The target was a PH domain-containing protein from Pseudomonadota.

Target sequence: MPFDFKNATKTELKTEYDRIAKDMGDDQFFTKKELNFLPEVLGEGEQVLAFTSGLMDGNTWLITLTDRRIIFLDKGMVFGLKQSSISLDKVNAVSGETGIIFGSIKIEDGATQREIRNVLKKTVVKFVNKVRDALEARKSPASTNPGPAADVVSMLERLAALKTSGALTDAEFEMQKAKLLAG

Starting minibinder: NNGYMLQVELYQSKDDPMLYLIILTLYDLDRDEILERIEQPYRLDDEDGDEATARRDAIAYAEQAWDVFQN

Structure prediction before any mutation:
């Protein structure tokens, strides 16, 4: 049963957001206001798959992956909300770069490139993989629900493709591969 | 002992007292070398904002980053 992000109570929403945040490895500390506002931006039935916070253009943004798009939110102090989104159909590329603790995510839609910095390195890898999974799901919706082991195999294949394409170094690949296999 | 340290610094904007800058610096103490540094803007909630809150939040952020480094 899919979660009703748009109409959930505050308590139900917090519980689901905490589950997603734990999966992503990020508490969303800097973007709580944006996260609380997110249901206002979502369409009916739209599913939040992942989120991260990060620094873009000098401000901290909430970046949210849904089953339809990538949403960028900045609820600034000046009584405004800056928002934009990129339909998954228009995403040309998503990539990640990792440092020792932090990294960055780049998202390209053919017209612009957006770089999100100060993202925890594990969250970078997870977000990029979740975007790729969402793009694959749109191409092959007939896929049955694979078990957890099949998920790991699918993630390893995507990780290997990133290495082959040059998006990850050999060292980054081996580190992420070991993390996935451990658990 | 791991020979590494994550330093957190908190600075308040003189132009906007609700705006802070968190600086995290990862040191290799054996080599006396900075391994990674980031600057993260942070705006307090107007209702509950004070320096003690900003300090607590900066420490929590540093603890999260330290956990990522050690994990």
């Amino acid at each position: 049963m899919p979660f009703d992000f748009k109409n959930a109570t505050k308590t139900e929403l917090k519980t689901e957001y905490d589950r997603i945040a734990k999966d992503m490895g990020d508490d969303q500390f800097f973007t709580k206001k944006e996260l609380n506002f997110l249901p206002e931006v979502l369409g009916e039935g739209e599913q939040v798959l992942a989120f991260t916070s990060g620094l873009m253009d000098g401000n901290t943004w909430l970046i949210t992956l849904t089953d339809r798009r990538i949403i960028f939110l900045d609820k600034g102090m000046v009584f405004g909300l800056k928002q934009s989104s990129i339909s998954l159909d228009k995403v040309n590329a998503v990539s990640g770069e990792t440092g020792i603790i932090f990294g960055s995510i780049k998202i390209e839609d053919g017209a612009t490139q957006r770089e999100i910095r100060n993202v925890l390195k594990k969250t970078v890898v997870k977000f990029v993989n979740k975007v790729r999974d969402a793009l694959e799901a749109r191409k092959s919706p007939a896929s049955t629900n694979p078990g957890p082991a099949a998920d790991v195999v699918s993630m390893l294949e995507r990780l290997a493709a990133l290495k082959t394409s040059g998006a990850l170094t050999d060292a980054e690949f081996e580190m992420q591969k070991a993390k996935l296999l451990a658990g | 002992n791991n020979g590494y340290m994550l330093q957190v610094e908190l600075y308040q904007s003189k132009d906007d007292p609700m705006l802070y800058l968190i600086i995290l610096t990862l040191y290799d103490l054996d080599r006396d070398e900075i391994l990674e540094r980031i600057e993260q803007p942070y705006r307090l909630d107007d209702e509950d904002g004070d320096e003690a809150t900003a300090r607590r939040d900066a420490i929590a952020y540093a603890e999260q980053a330290w956990d990522v480094f050690q994990n």

All structures and binding effects here were computed rather than measured, and may be mistaken.

Trial 1 made L24E+I38M+E39K. Binder L24 lay against target F102, I38 touched target F102 and N118, and E39 formed a backbone hydrogen bond to N118. Predicted binding was weaker, so the starting design remained the current lead. M38 and K39 preserved the old contacts, whereas E24 only grazed F102. A carboxylate probably suited that aromatic surface poorly, although the substitution was not tested alone.

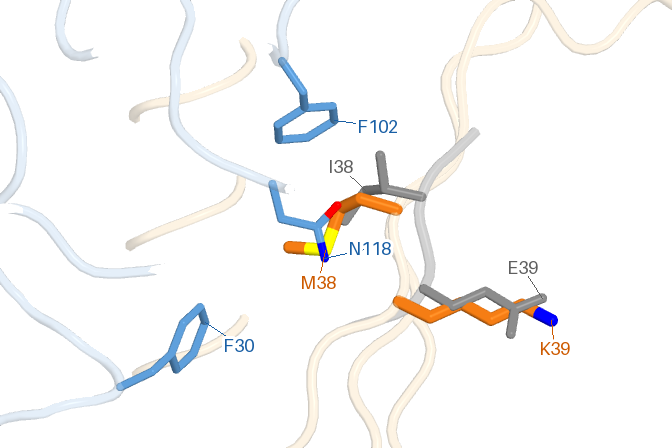
I38M and E39K, with old side chains in gray, new ones in orange, and target F30, F102 and N118 in blue. Dashes in these pictures mark polar contacts in a single prediction; the description keeps to bonds found in a majority of the models.

Trial 2 introduced T53V+Y61F in the binder's helix. T53 had no lasting target contact, while Y61 rested on target F30 and F102. The pair was predicted to bind better, and both substitutions entered the current lead. F61 kept the same partners, and binder P41 gained a contact with target N59. Removing a hydroxyl beside two phenylalanines may have lowered the cost of burying the ring, but V53 could also have contributed.

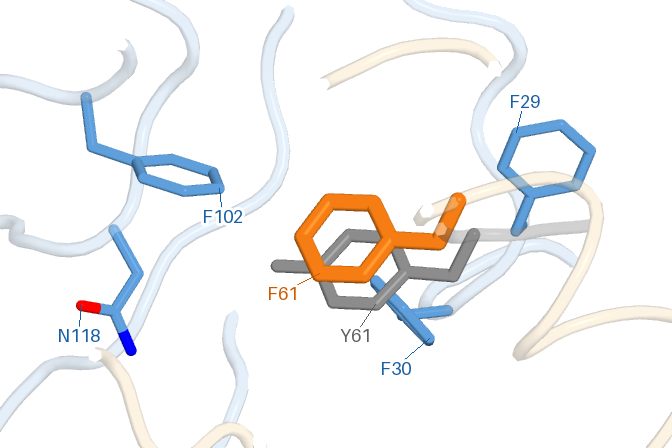
Y61F beside target F29, F30, F102 and N118.

Trial 3 tested R43L+E47P. In the current lead, R43 on the third strand touched target G76, and the loop residue E47 had no regular partner on the target. Predicted binding was essentially unchanged, and neither substitution was kept. L43 met target M77 instead, while binder P41 lost target N59. Leucine and methionine make a natural hydrophobic pair, but any benefit may have been offset by the lost contacts.

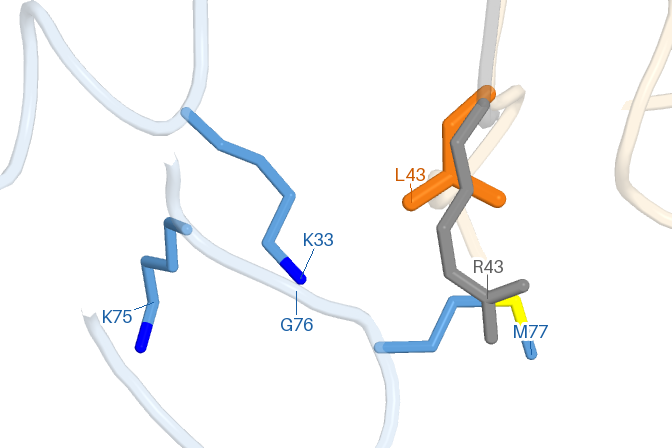
R43L with target K33, K75, G76 and M77.

Trial 4, R43L+G49E, again replaced the arginine next to target G76, this time along with a loop glycine that made no steady contact. The calculation disfavored it, and the current lead stood. L43 merely brushed target G76 and M77, binder D45 gained a backbone hydrogen bond to target K33, and P41 again lost target N59. The contrast with trial 3 suggested a loop effect, perhaps the loss of glycine's flexibility.

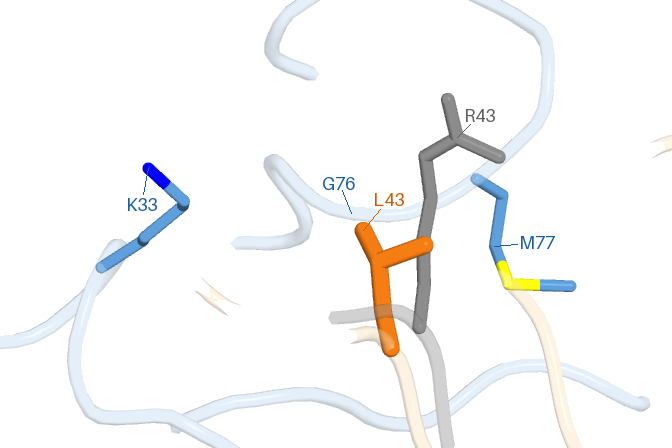
R43L near target K33, G76 and M77.

Trial 5 combined E36W+P41Q+Q64K. Binder E36 nestled against the target loop at I100, I101 and F102 and hydrogen-bonded to their backbone. P41 touched target L55 and N59 and made a backbone hydrogen bond to T60, while Q64 touched target L120 and bonded to the backbone of G25. The variant was predicted to bind far worse and was dropped. It could not be placed reliably on the target, so its contacts were unknown. Tryptophan cannot accept hydrogen bonds as a carboxylate does, which made E36W one plausible cause.

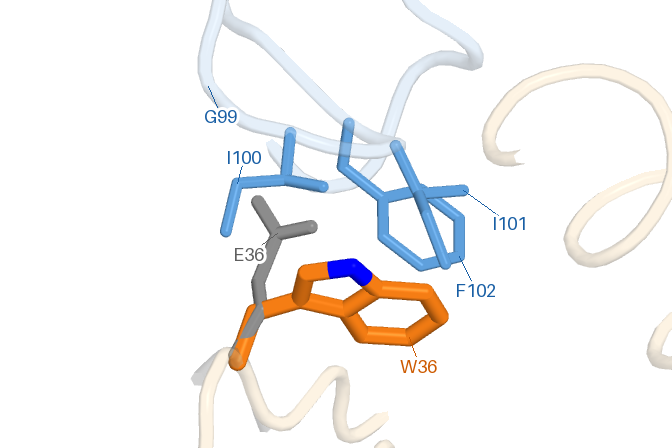
E36W, superimposed on the earlier design's pose, with target G99, I100, I101 and F102.

Trial 6 made D16V+D57Y+A60L. The binder's loop residue D16 grazed target M77; on the helix, D57 grazed target F29 and A60 sat against it. Predicted binding was weaker, and the set was discarded. Y57 now leaned on F29, but L60 scarcely reached it, V16 had no lasting contact, and binder P41 lost target N59. The larger helix side chains seemed to trade one F29 contact for another rather than extend the interface.

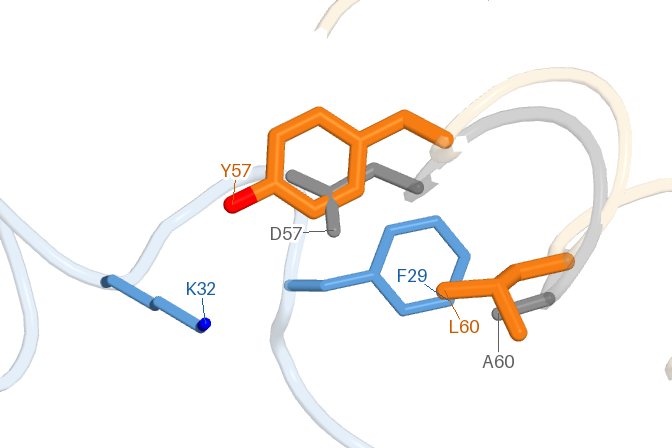
D57Y and A60L alongside target F29 and K32.

Trial 7 tested L26E+R43F. L26, on the binder's second strand, lay against target I100 and I101, and R43 touched target G76. The calculation strongly disfavored the pair, leaving the current lead in place. E26 retained I101 but lost I100, F43 reached target G76 and M77, and binder D57 formed a salt bridge with target K32. The cost of putting a charge beside two isoleucines probably outweighed those additions.

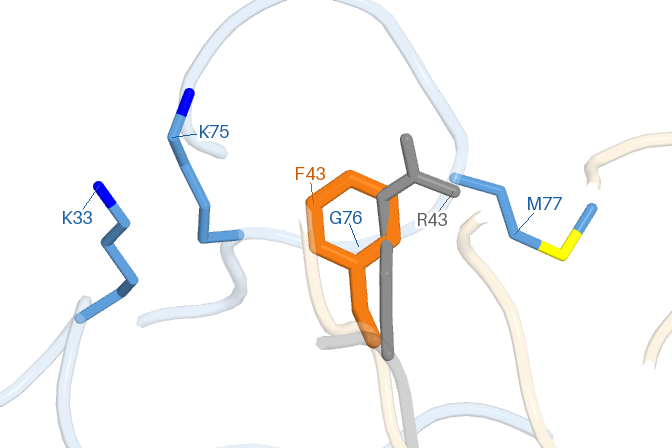
R43F with target K33, K75, G76 and M77.

Trial 8, I22Y+F61Y, changed two binder residues that touched target F30, with F61 also touching target F102. It was predicted to weaken binding greatly and was not adopted. Both tyrosines kept the old partners and added target F29, and Y61 also reached target L120, while binder A60 lost F29. Extra bulk and two hydroxyls may have fitted this aromatic patch badly despite the wider contact. That reading agreed with trial 2, though neither trial isolated position 61.

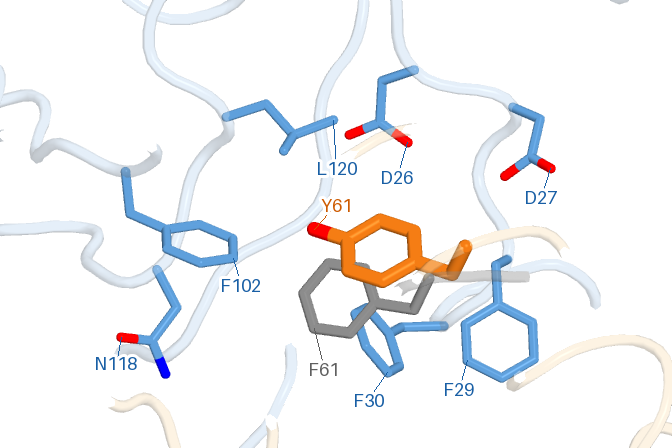
F61Y among target D26, D27, F29, F30, F102, N118 and L120.

Trial 9 introduced I22T+A60S+Q64N. Binder I22 touched target F30, A60 touched target F29, and Q64 spanned target L120 and the G25 backbone. Predicted binding was much weaker, and the current lead was retained. No dependable bound arrangement emerged from which to read contacts. Polar groups facing the phenylalanines and a shorter reach at position 64 were both possible explanations.

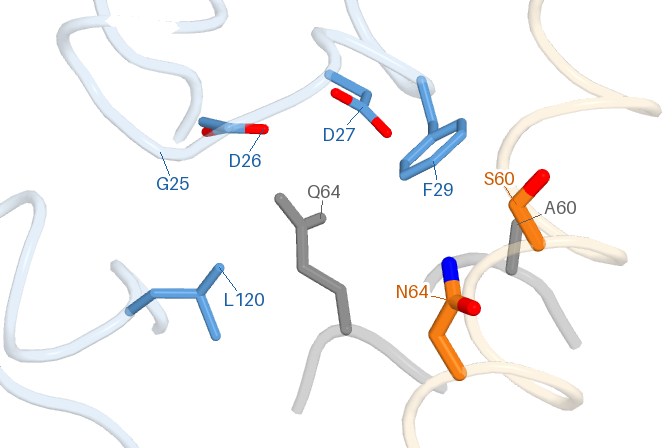
Q64N and A60S, overlaid on the earlier design's pose, with target G25, D26, D27, F29 and L120.

Trial 10 made E36D+R43Y on the binder's third strand. E36 held target I100, I101 and F102 through packing and hydrogen bonds to their backbone, and R43 touched target G76. The variant was predicted to bind worse and was set aside. D36 still bonded to I101 and F102 but lost the I100 bond and the packing. Y43 touched target K33, G76 and M77, binder D57 made a salt bridge with target K32, and F61 reached target L120. Aspartate has glutamate's charge but is one methylene shorter, so reach probably mattered at position 36.

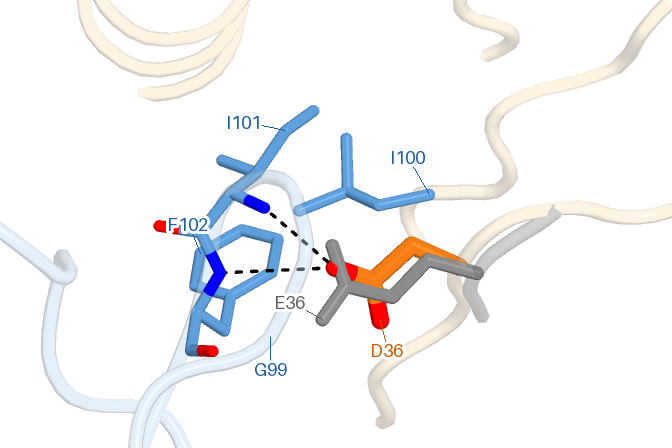
E36D beside target G99, I100, I101 and F102.

Trial 11 combined L24E+Q40D+F61I. Binder L24 touched target F102, Q40 lay on target F30 while hydrogen-bonding to T60 and N118, and F61 contacted both phenylalanines. The combination was heavily disfavored by the calculation and was dropped. Its position on the target was too uncertain to assign contacts. Two new carboxylates and the loss of an aromatic ring likely left the phenylalanine patch without a suitable partner.

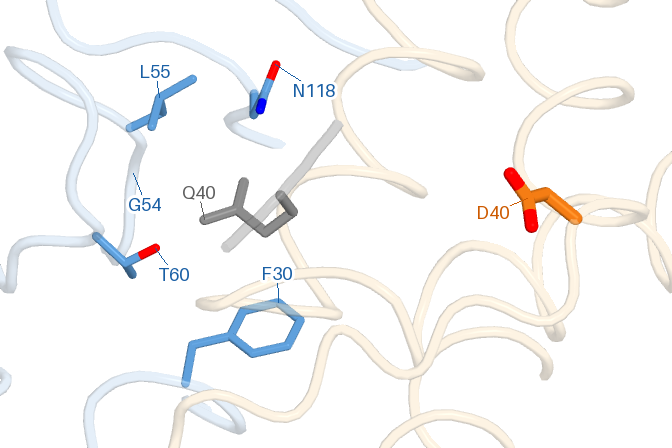
Q40D, placed on the earlier design's pose, with target F30, G54, L55, T60 and N118.

Trial 12 tested I38V+F69Y. The binder's strand residue I38 touched target F102 and N118, and F69, near the helix end, rested on target I100 and I101. The pair was predicted to bind far worse and was not kept. Both new residues retained their partners, and binder R43 gained a hydrogen bond to the target G76 backbone, so the contacts did not explain the drop. Looser packing by valine or a partly buried hydroxyl might have been responsible.

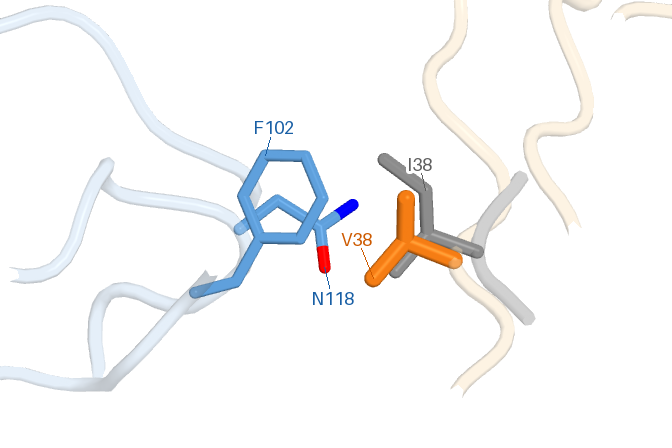
I38V next to target F102 and N118.

Trial 13, I22T+R43E, replaced binder residues that touched target F30 and G76, respectively. Predicted binding weakened, and the current lead stayed. E43 formed a salt bridge with target K33, but T22 hardly met F30 and binder P41 lost target N59. The new charge pair apparently could not make up for the reduced hydrophobic cover of F30.

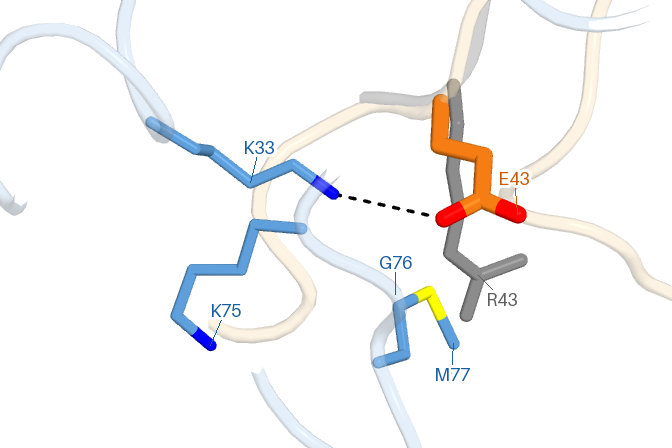
R43E with target K33, K75, G76 and M77.

Trial 14 made E36A+E39K+F69L. Binder E36 bonded to the backbone of target I100 through F102, E39 made a backbone hydrogen bond to target N118, and F69 covered target I100 and I101. The calculation strongly disfavored the variant, and it was discarded. No trustworthy complex was obtained. Losing the carboxylate at 36 was a likely cause, in line with trials 5 and 10. K39 had preserved its backbone bond in trial 1, but neither it nor the smaller L69 could be ruled out.

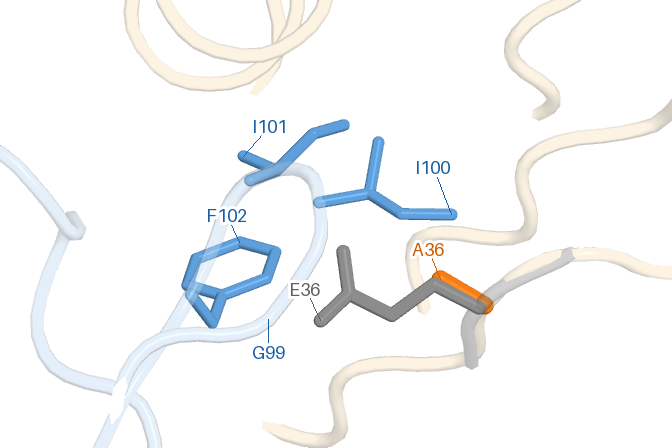
E36A, superimposed on the earlier design's pose, with target G99, I100, I101 and F102.

Trial 15 introduced N2P+R43L+A52S. Binder R43 touched target G76, while N2 near the amino terminus and A52 in the helix had no persistent target contact. The variant was predicted to bind better and became the current lead. L43 lay against both G76 and M77 of the target, and P2 and S52 still made no steady contact. Hydrophobic packing on M77 may have helped, but R43L had brought no gain in trials 3 and 4. The accompanying substitutions therefore probably mattered, perhaps through the binder's own conformation.

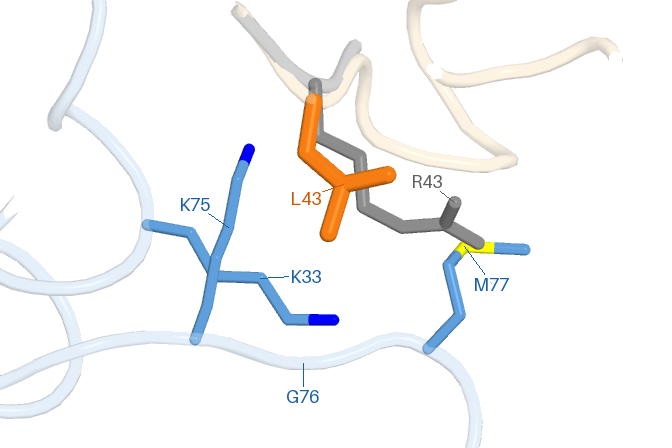
R43L beside target K33, K75, G76 and M77.

The best design overall carried N2P+R43L+A52S+T53V+Y61F, from trials 2 and 15. It was predicted to bind far better than the start, and its interface was modelled with confidence.

Final sequence: NPGYMLQVELYQSKDDPMLYLIILTLYDLDRDEILERIEQPYLLDDEDGDESVARRDAIAFAEQAWDVFQN

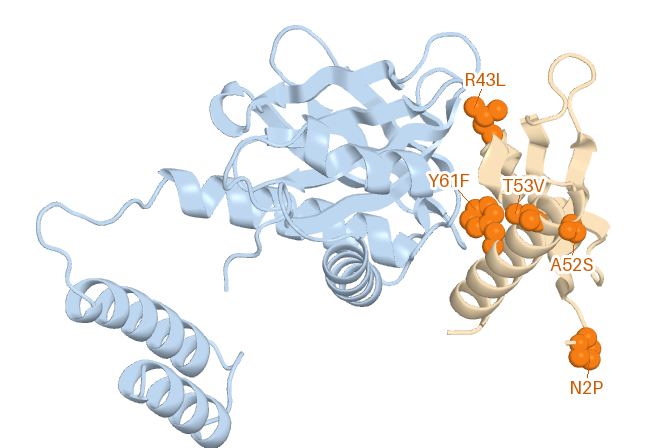
The whole final complex, with the target in pale blue, the binder in pale orange, and side chains that differ from the start as orange spheres.

Taken together, the predictions favored hydrophobic cover for the target's F29, F30, I100, I101 and F102. On the binder, aliphatic I22, L24, L26 and I38 supplied it from the strands, joined from the helix by a small A60, by V68, and by phenylalanines at 61 and 69. The favored polar anchors were a full-length glutamate at 36, bonded to the backbone of target I100 through F102, and a glutamine at 40, bonded to target T60 and N118, with backbone bonds from binder positions 39 and 41 alongside. Leucine at 43 suited target G76 and M77, though it accompanied a predicted gain in only one combination.

The calculation disfavored variants with acidic residues at binder positions 24, 26 or 40, hydroxyl-bearing residues at 22, 60, 61 or 69, a smaller side chain at 38, or any tested replacement of E36. Added salt bridges to target K32 or K33 did not rescue designs with a disturbed central interface. Because every trial changed several residues, these preferences were inferred from combinations.